An acidic surface with a greasy patch poses two chemical problems: a binder has to cover the nonpolar side chains, and it has to accommodate carboxylates that are costly to remove from water. This site on a bacterial HicB family protein is such a surface, with a glutamate-rich helix bearing valines and a phenylalanine, beside strands and loops of mixed character.

Target sequence: MNNVMTFEDGYKAVIAYDPKIEMFRGEFVGLNGAADFYAADLEGLKREGKTSLEVFLEVCAEKGIAPKKQAGRFALRLDPETYQSVAIAASASGKSINQFIVDSLKQSVQAV

Starting nanobody: EVQLLESGGGLVQPGGSLRLSCAASGFTIRRFGMSWVRQAPGKGPEWVSGIRRFPDITYYADSVKGRFTISRDNSKNTLYLQMNSLRAEDTAVYYCARIFGFGDPGEIDYRGQGTLVTVSS

Computed backbone of the complex, before any changes:
């Protein structure tokens, strides 16, 4: 079962239960910024998610910000043993370390 | 045009109370998270308190917990900060701010001109 809701123009939010306030929390992914919402049920999640997205997009338009992230870059910390294993595997496959990691992540994301 | 106008600052003795107001125009505060930020002389900005759009979850910096209360009146489009048991270290210009992004103390995208609170004997 997917914990992902899709909104207009393909925006997606990950849904998780928050026991501290006994509500579901949705958090949009892939935004050039952040937006979340809370609700007690599915209808509420649809309504509150729509509102949260609309507000985010309005502010983006006001500020001239593209609402979706353009590039997937982040810093990855690896212990030395893992780094060496990845480097060896990449070399054995005729790939750069970056390409090997990207390919591995693609397979992992598709398996989900 | 988004505008935030703070008021209610002034001179007060230690242990006293003040209630700050922030009149918002150009947007409906019900649709946004809101916060208070302060800047003491010679220091950088310090986040004080925030309130979510929905549900009305409130957040406070450790330095003000139990003494300050954030609230809002959506019908008046106004944010409040009730400040009790004031201390000298609370002396600062207090700014009302609109929050964009995260539901915690998110990014501030608009803030007012500020209102001065001076706590002195």
């Amino acid at each position: 079962m997917n914990n992902v809701m899709t909104f207009e123009d393909g925006y997606k939010a990950v849904i998780a239960y928050d026991p501290k306030i006994e509500m579901f929390r949705g958090e949009f992914v892939g935004l050039n910024g952040a937006a979340d919402f809370y609700a007690a049920d599915l209808e509420g999640l649809k309504r509150e998610g729509k509102t949260s997205l609309e507000v985010f997009l309005e502010v983006c338009a006001e500020k001239g910000i593209a609402p979706k992230k353009q590039a997937g870059r982040f810093a990855l910390r690896l212990d030395p043993e893992t780094y060496q294993s990845v480097a060896i595997a990449a070399s054995a496959s005729g790939k750069s370390i970056n390409q090997f990691i990207v390919d591995s992540l693609k397979q992992s994301v598709q398996a989900v | 045009e988004v505008q935030l106008l703070e008021s209610g600052g002034g001179l007060v003795q230690p242990g006293g109370s003040l209630r700050l107001s922030c009149a918002a125009s150009g947007f409906t505060i019900r649709r946004f998270g809101m916060s208070w930020v302060r800047q003491a002389p010679g220091k950088g900005p310090e986040w004080v308190s925030g309130i979510r759009r929905f549900p009305d979850i409130t957040y406070y910096a450790d330095s003000v917990k139990g003494r300050f209360t954030i609230s809002r009146d959506n019908s008046k489009n106004t944010l409040y900060l009730q400040m009790n048991s004031l201390r000298a270290e609370d002396t600062a210009v207090y700014y009302c701010a609109r929050i964009f992004g995260f539901g915690d103390p998110g990014e501030i995208d608009y803030r007012g001109q500020g209102t001065l609170v001076t706590v002195s004997s």

All structures and binding outcomes here are predictions from a modeled interface, not measurements. Residues are numbered sequentially along each chain, without an antibody scheme, and belong to the binder unless marked as the target's. Each mutant is compared with the baseline, the best design so far.

## Mutant 1

Is the R31H+P55G version a better binder than the baseline?

Prediction: No, it's a far poorer binder. In the baseline, R31 in CDR1 forms a salt bridge with target E58 and rests on target V55, while P55 in CDR2 lies against target M23 and Y38. The mutant cannot be placed reliably, so lost charge pairing and lost ring packing are only possible causes. The starting design stays.

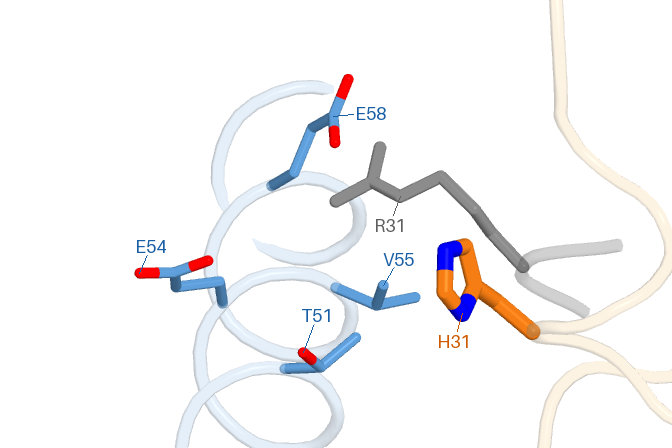
R31H beside target T51, E54, V55 and E58, with the old side chain gray, the new one orange and target residues blue. The close-ups each come from a single predicted structure, whose polar contacts are dashed; the text goes by what most predictions agree on, which may be fewer bonds.

## Mutant 2

Does F54Y+F102G help or hurt?

Prediction: It helps. Y54 in CDR2 keeps the contact with target E48 but loses target M23. In CDR3, F102 only grazes target A34 and D36, whereas G102 makes a backbone-to-backbone hydrogen bond with target A34. R53 also gains a hydrogen bond to the backbone of target E48 and packing against target T51. Removing the ring at 102 may let the loop approach, though neither substitution is tested alone. Both enter the baseline.

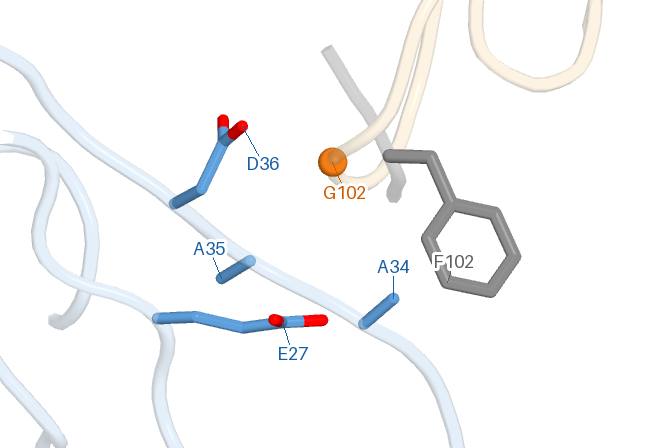
F102G beside target A34, A35 and D36.

## Mutant 3

Relative to the baseline, would R31V+R52I be expected to raise or lower binding?

Prediction: Lower it sharply, most likely. Baseline R31 pairs with target E54 and E58, while R52 in CDR2 pairs with target D36 and leans on target Y38. No dependable binding mode emerges, plausibly because valine and isoleucine offer these carboxylates no countercharge. Neither is kept.

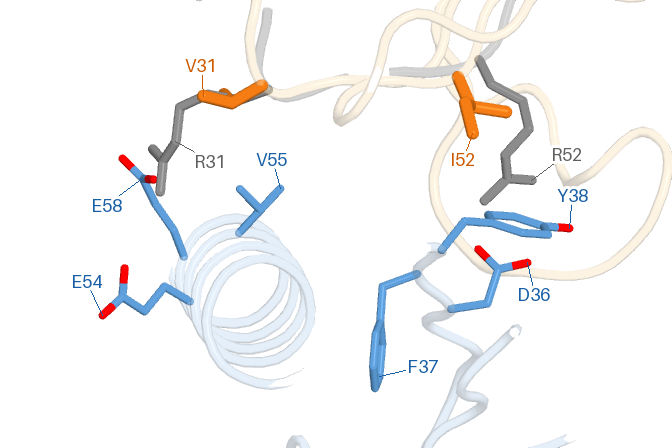
R31V+R52I beside target D36, Y38, E54 and E58.

## Mutant 4

Is binding gained or reduced with R31H+P55G, now on the baseline carrying Y54 and G102?

Prediction: Greatly reduced. The pair again removes the arginine that bridges target E54 and E58 and the proline that meets target M23 and Y38. The mutant's position on the target remains uncertain, and the baseline stands.

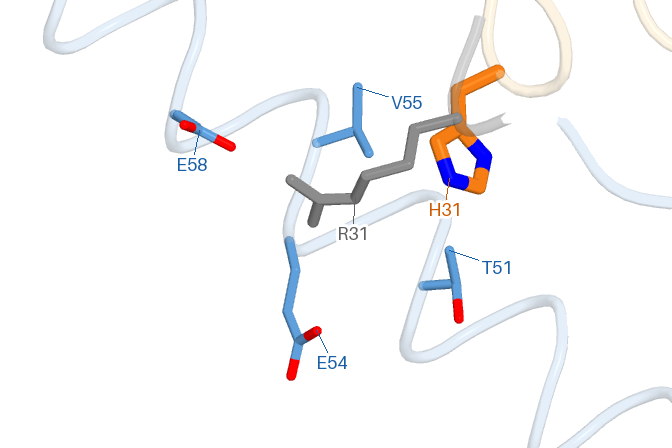
R31H beside target T51, E54, V55 and E58.

## Mutant 5

Does F32W+D109S make a better binder than the baseline?

Prediction: Yes, it's the better binder. W32 in CDR1 covers target V55 and V59, as F32 does. In CDR3, D109 sits against target K63, whereas S109 only brushes target V59, and Y110 loses its hydrogen bond to target E62. The larger indole may bury the valines better, or shedding a negative charge may suit the acidic helix. Both substitutions are carried forward.

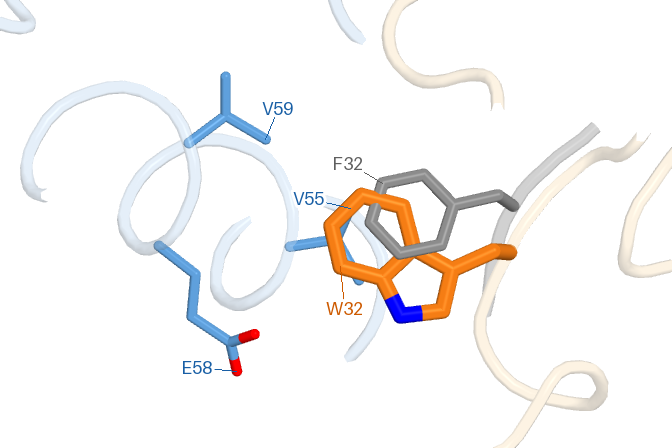
F32W beside target V55, E58 and V59.

## Mutant 6

Does W32Y+G101P help or hurt?

Prediction: It hurts. Y32 keeps target V55 and hydrogen-bonds to target E58, but gives up target V59. G101 in CDR3 merely skims target A34, A35 and D36, while P101 presses against target V55, F56 and V59. The new contacts may not repay the loss of the indole, but the two effects cannot be separated. The baseline is unchanged.

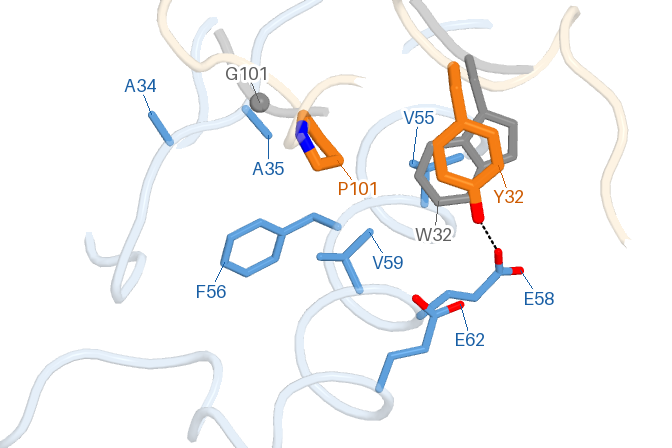
W32Y+G101P beside target V55, F56, E58 and V59.

## Mutant 7

Would P55S+F100K be expected to raise or lower binding?

Prediction: Lower it greatly, most likely. Baseline P55 meets target M23 and Y38, and F100 in CDR3 covers target F56 and V59. The mutant has no trustworthy modeled fit. A small polar serine and a charged lysine probably match these nonpolar patches poorly, and both are dropped.

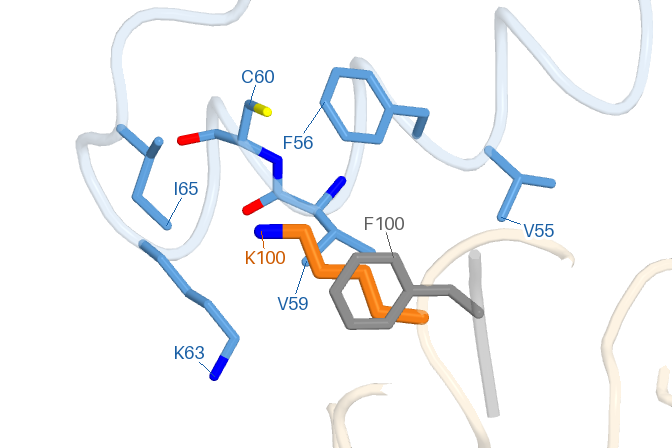
F100K, laid onto the earlier design's pose, beside target V55, F56, V59 and K63.

## Mutant 8

Is binding gained or reduced with G101P+S109A?

Prediction: Reduced. P101 replaces glycine's glancing contacts with packing against target A35, V55 and F56, and R31 picks up target T51. Position 109 loses its hydroxyl and trades a faint contact with target V59 for one with target K63. These contacts do not explain the decline. The baseline holds.

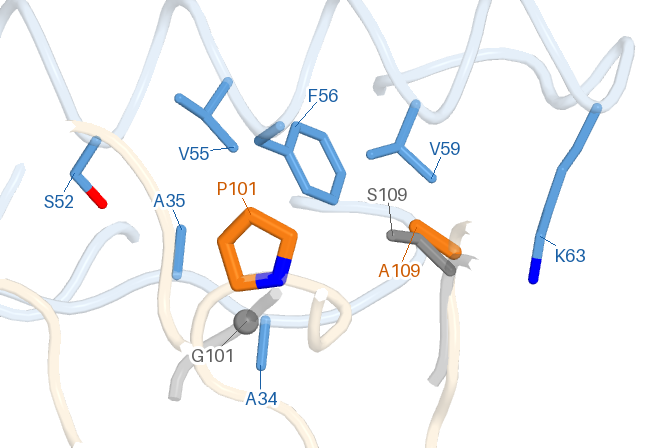
G101P+S109A beside target A35, V55, F56, V59 and K63.

## Mutant 9

Is the R52T+P55M version a better binder than the baseline?

Prediction: No, it's a much poorer binder. Threonine cannot reproduce the salt bridge from R52 to target D36, and flexible methionine replaces the rigid ring lying against target M23 and Y38. Either could loosen the hold of CDR2 on the target's strands, but the modeled complex is too uncertain to tell. Neither is retained.

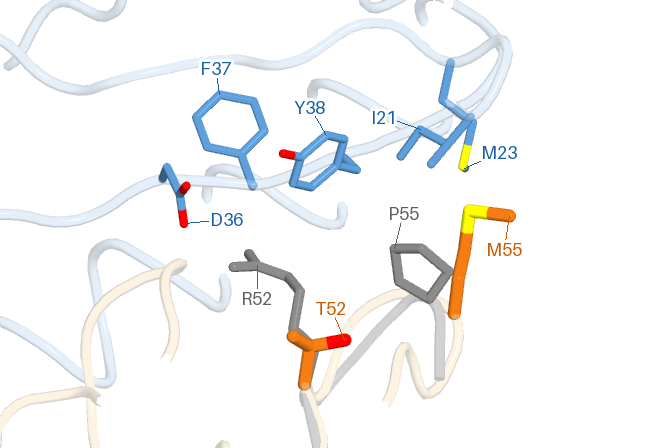
R52T+P55M, laid onto the earlier design's pose, beside target M23, D36 and Y38.

## Mutant 10

Does G102L+S109G help or hurt?

Prediction: It hurts badly. The backbone hydrogen bond from G102 to target A34 gives way to a leucine against target D36, and G109 loses serine's light touch on target V59. Greasy bulk beside a carboxylate may be a poor trade for that bond, and G109 may also slacken the loop. The baseline stays.

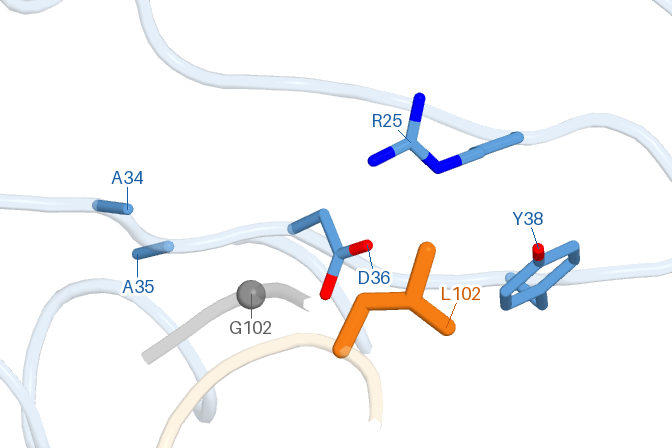
G102L beside target A34, A35 and D36.

## Mutant 11

Relative to the baseline, would I29F be expected to raise or lower binding?

Prediction: Raise it, most likely. Neither residue at this CDR1 position makes lasting contact with the target. Elsewhere, I57 in CDR2 shifts from target I21 to target Y38. The benefit seems indirect, perhaps through the internal packing of CDR1, although the contacts do not establish a cause. F29 joins the baseline.

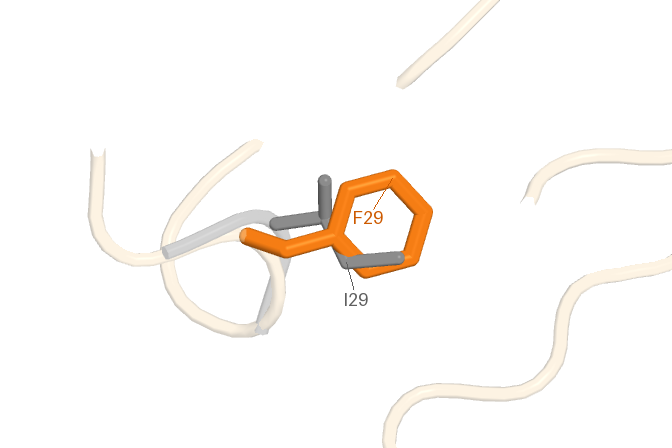
I29F, with no target residue close enough to be drawn.

## Mutant 12

Is binding gained or reduced with G101P+G102F?

Prediction: Sharply reduced. Both glycines touch the target only lightly in this baseline. P101 settles against target A35, V55 and F56 and makes a backbone hydrogen bond with target D36, while F102 covers target A34, A35 and D36. However, I57 loses target Y38 and F100 loses target F56. As with leucine, bulk at 102 may disturb the wider fit. The pair is discarded.

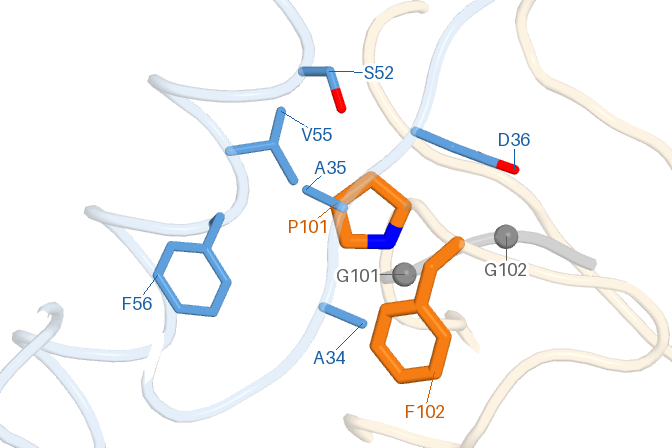
G101P+G102F beside target A34, A35, D36, V55 and F56.

## Mutant 13

Does R31S+F100I make a better binder than the baseline?

Prediction: No, a far poorer one. S31 loses the salt bridges to target E54 and E58 and scarcely reaches target T51 and V55. I100 keeps target V59 but not target F56, and S109 slips off target V59. Lost charge pairing and reduced nonpolar cover may both contribute. Neither substitution is kept.

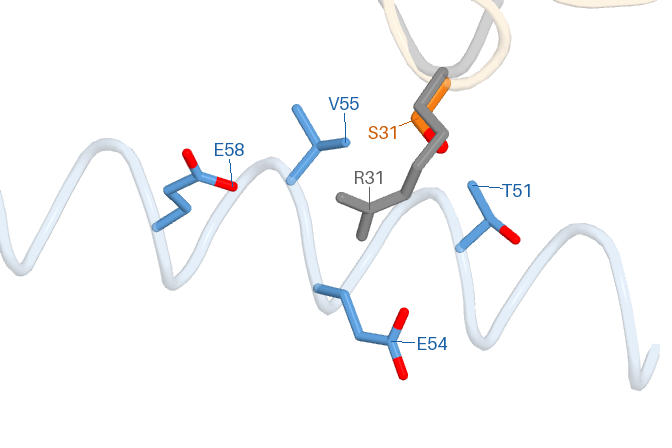
R31S beside target T51, E54, V55 and E58.

## Mutant 14

Does R31H+G101R help or hurt?

Prediction: It hurts. H31 retains target T51 but loses target V55 and the salt bridges. R101 only grazes target A34, so its charge apparently does not replace that of R31. I57 also moves from target Y38 to target I21, and S109 leaves target V59. The baseline stands.

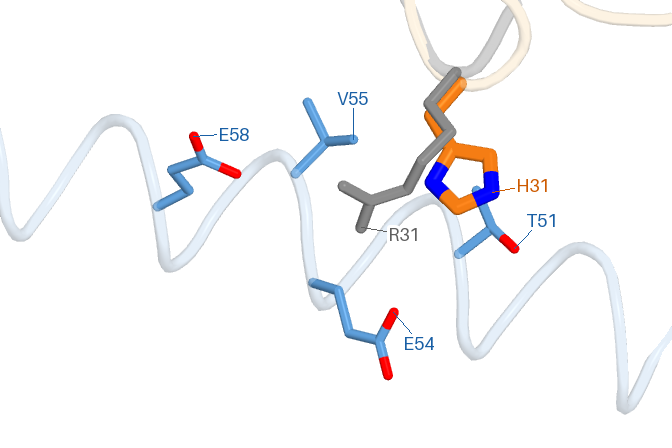
R31H beside target T51, E54, V55 and E58.

## Mutant 15

Would R53Y+G101D be expected to raise or lower binding?

Prediction: Lower it steeply, most likely. Baseline R53 holds target E48 by both a salt bridge and a hydrogen bond to its backbone, and rests on target T51. G101 skims target A34 and A35. The mutant finds no convincing placement, perhaps because removing a positive charge and adding a negative one both work against an acidic site. Both are dropped.

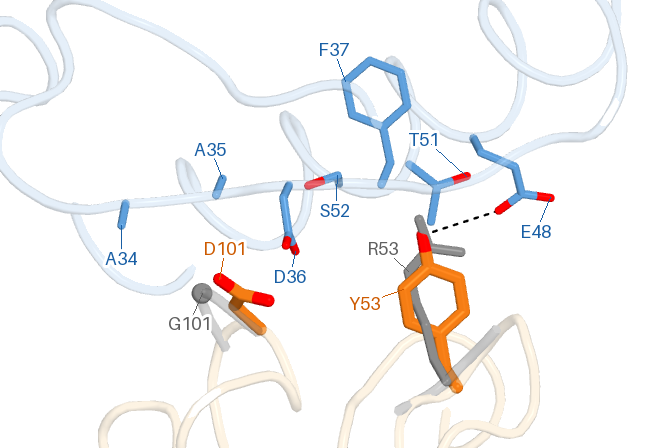
R53Y+G101D beside target A34, A35, D36, E48 and T51.

## Mutant 16

Is binding gained or reduced with G101P+G103P?

Prediction: Gained. Where G101 hardly engages, P101 nestles against target A35, V55 and F56 and makes a backbone hydrogen bond with target D36. G103 has no stable contact, but P103 lies against target D36. Backbone hydrogen bonds also form between G102 and target A34 and between S109 and target K63, while F100 loses target F56 and S109 loses target V59. Prolines flanking a glycine may hold CDR3 in a shape suited to backbone pairing, though neither is tested alone. Both are kept.

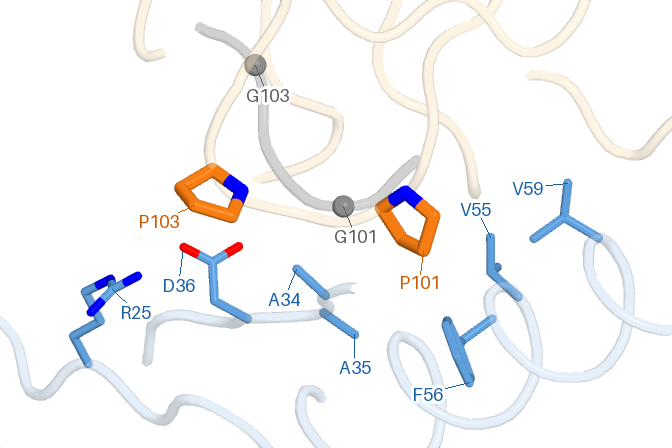
G101P+G103P beside target A34, A35, D36, V55 and F56.

## The resulting design

The best design is I29F+F32W+F54Y+G101P+F102G+G103P+D109S, predicted to bind far better than the start, with a confidently modeled interface.

Final sequence: EVQLLESGGGLVQPGGSLRLSCAASGFTFRRWGMSWVRQAPGKGPEWVSGIRRYPDITYYADSVKGRFTISRDNSKNTLYLQMNSLRAEDTAVYYCARIFPGPDPGEISYRGQGTLVTVSS

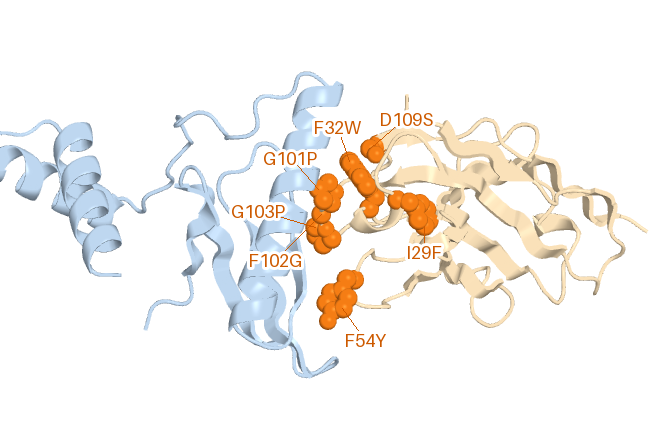
The whole final complex, with the target pale blue, the binder pale orange and side chains that differ from the start as orange spheres.

## What this target wants

The predictions favor arginines facing the target's acids: R31 at target E54, R52 at target D36, R53 at target E48 and the unvaried R98 at target E62. They also favor nonpolar cover, with W32, F100 and P101 over the helix patch of target V55, F56 and V59, and Y54, P55 and I57 over the strand patch of target M23 and Y38.

In CDR3, the favored arrangement is proline, glycine and proline at 101 to 103, pairing its backbone with target A34 and D36. Context matters, since P101 is part of a predicted gain only alongside P103. F29 appears to help without touching the target, while W32, Y54 and S109 each arrive with another substitution, so their individual worth is uncertain.

The predictions disfavor every mutant that replaces R31, R52, R53, P55 or F100, or puts bulk back at 102, although all of these are paired substitutions. Added contacts alone do not ensure better predicted binding.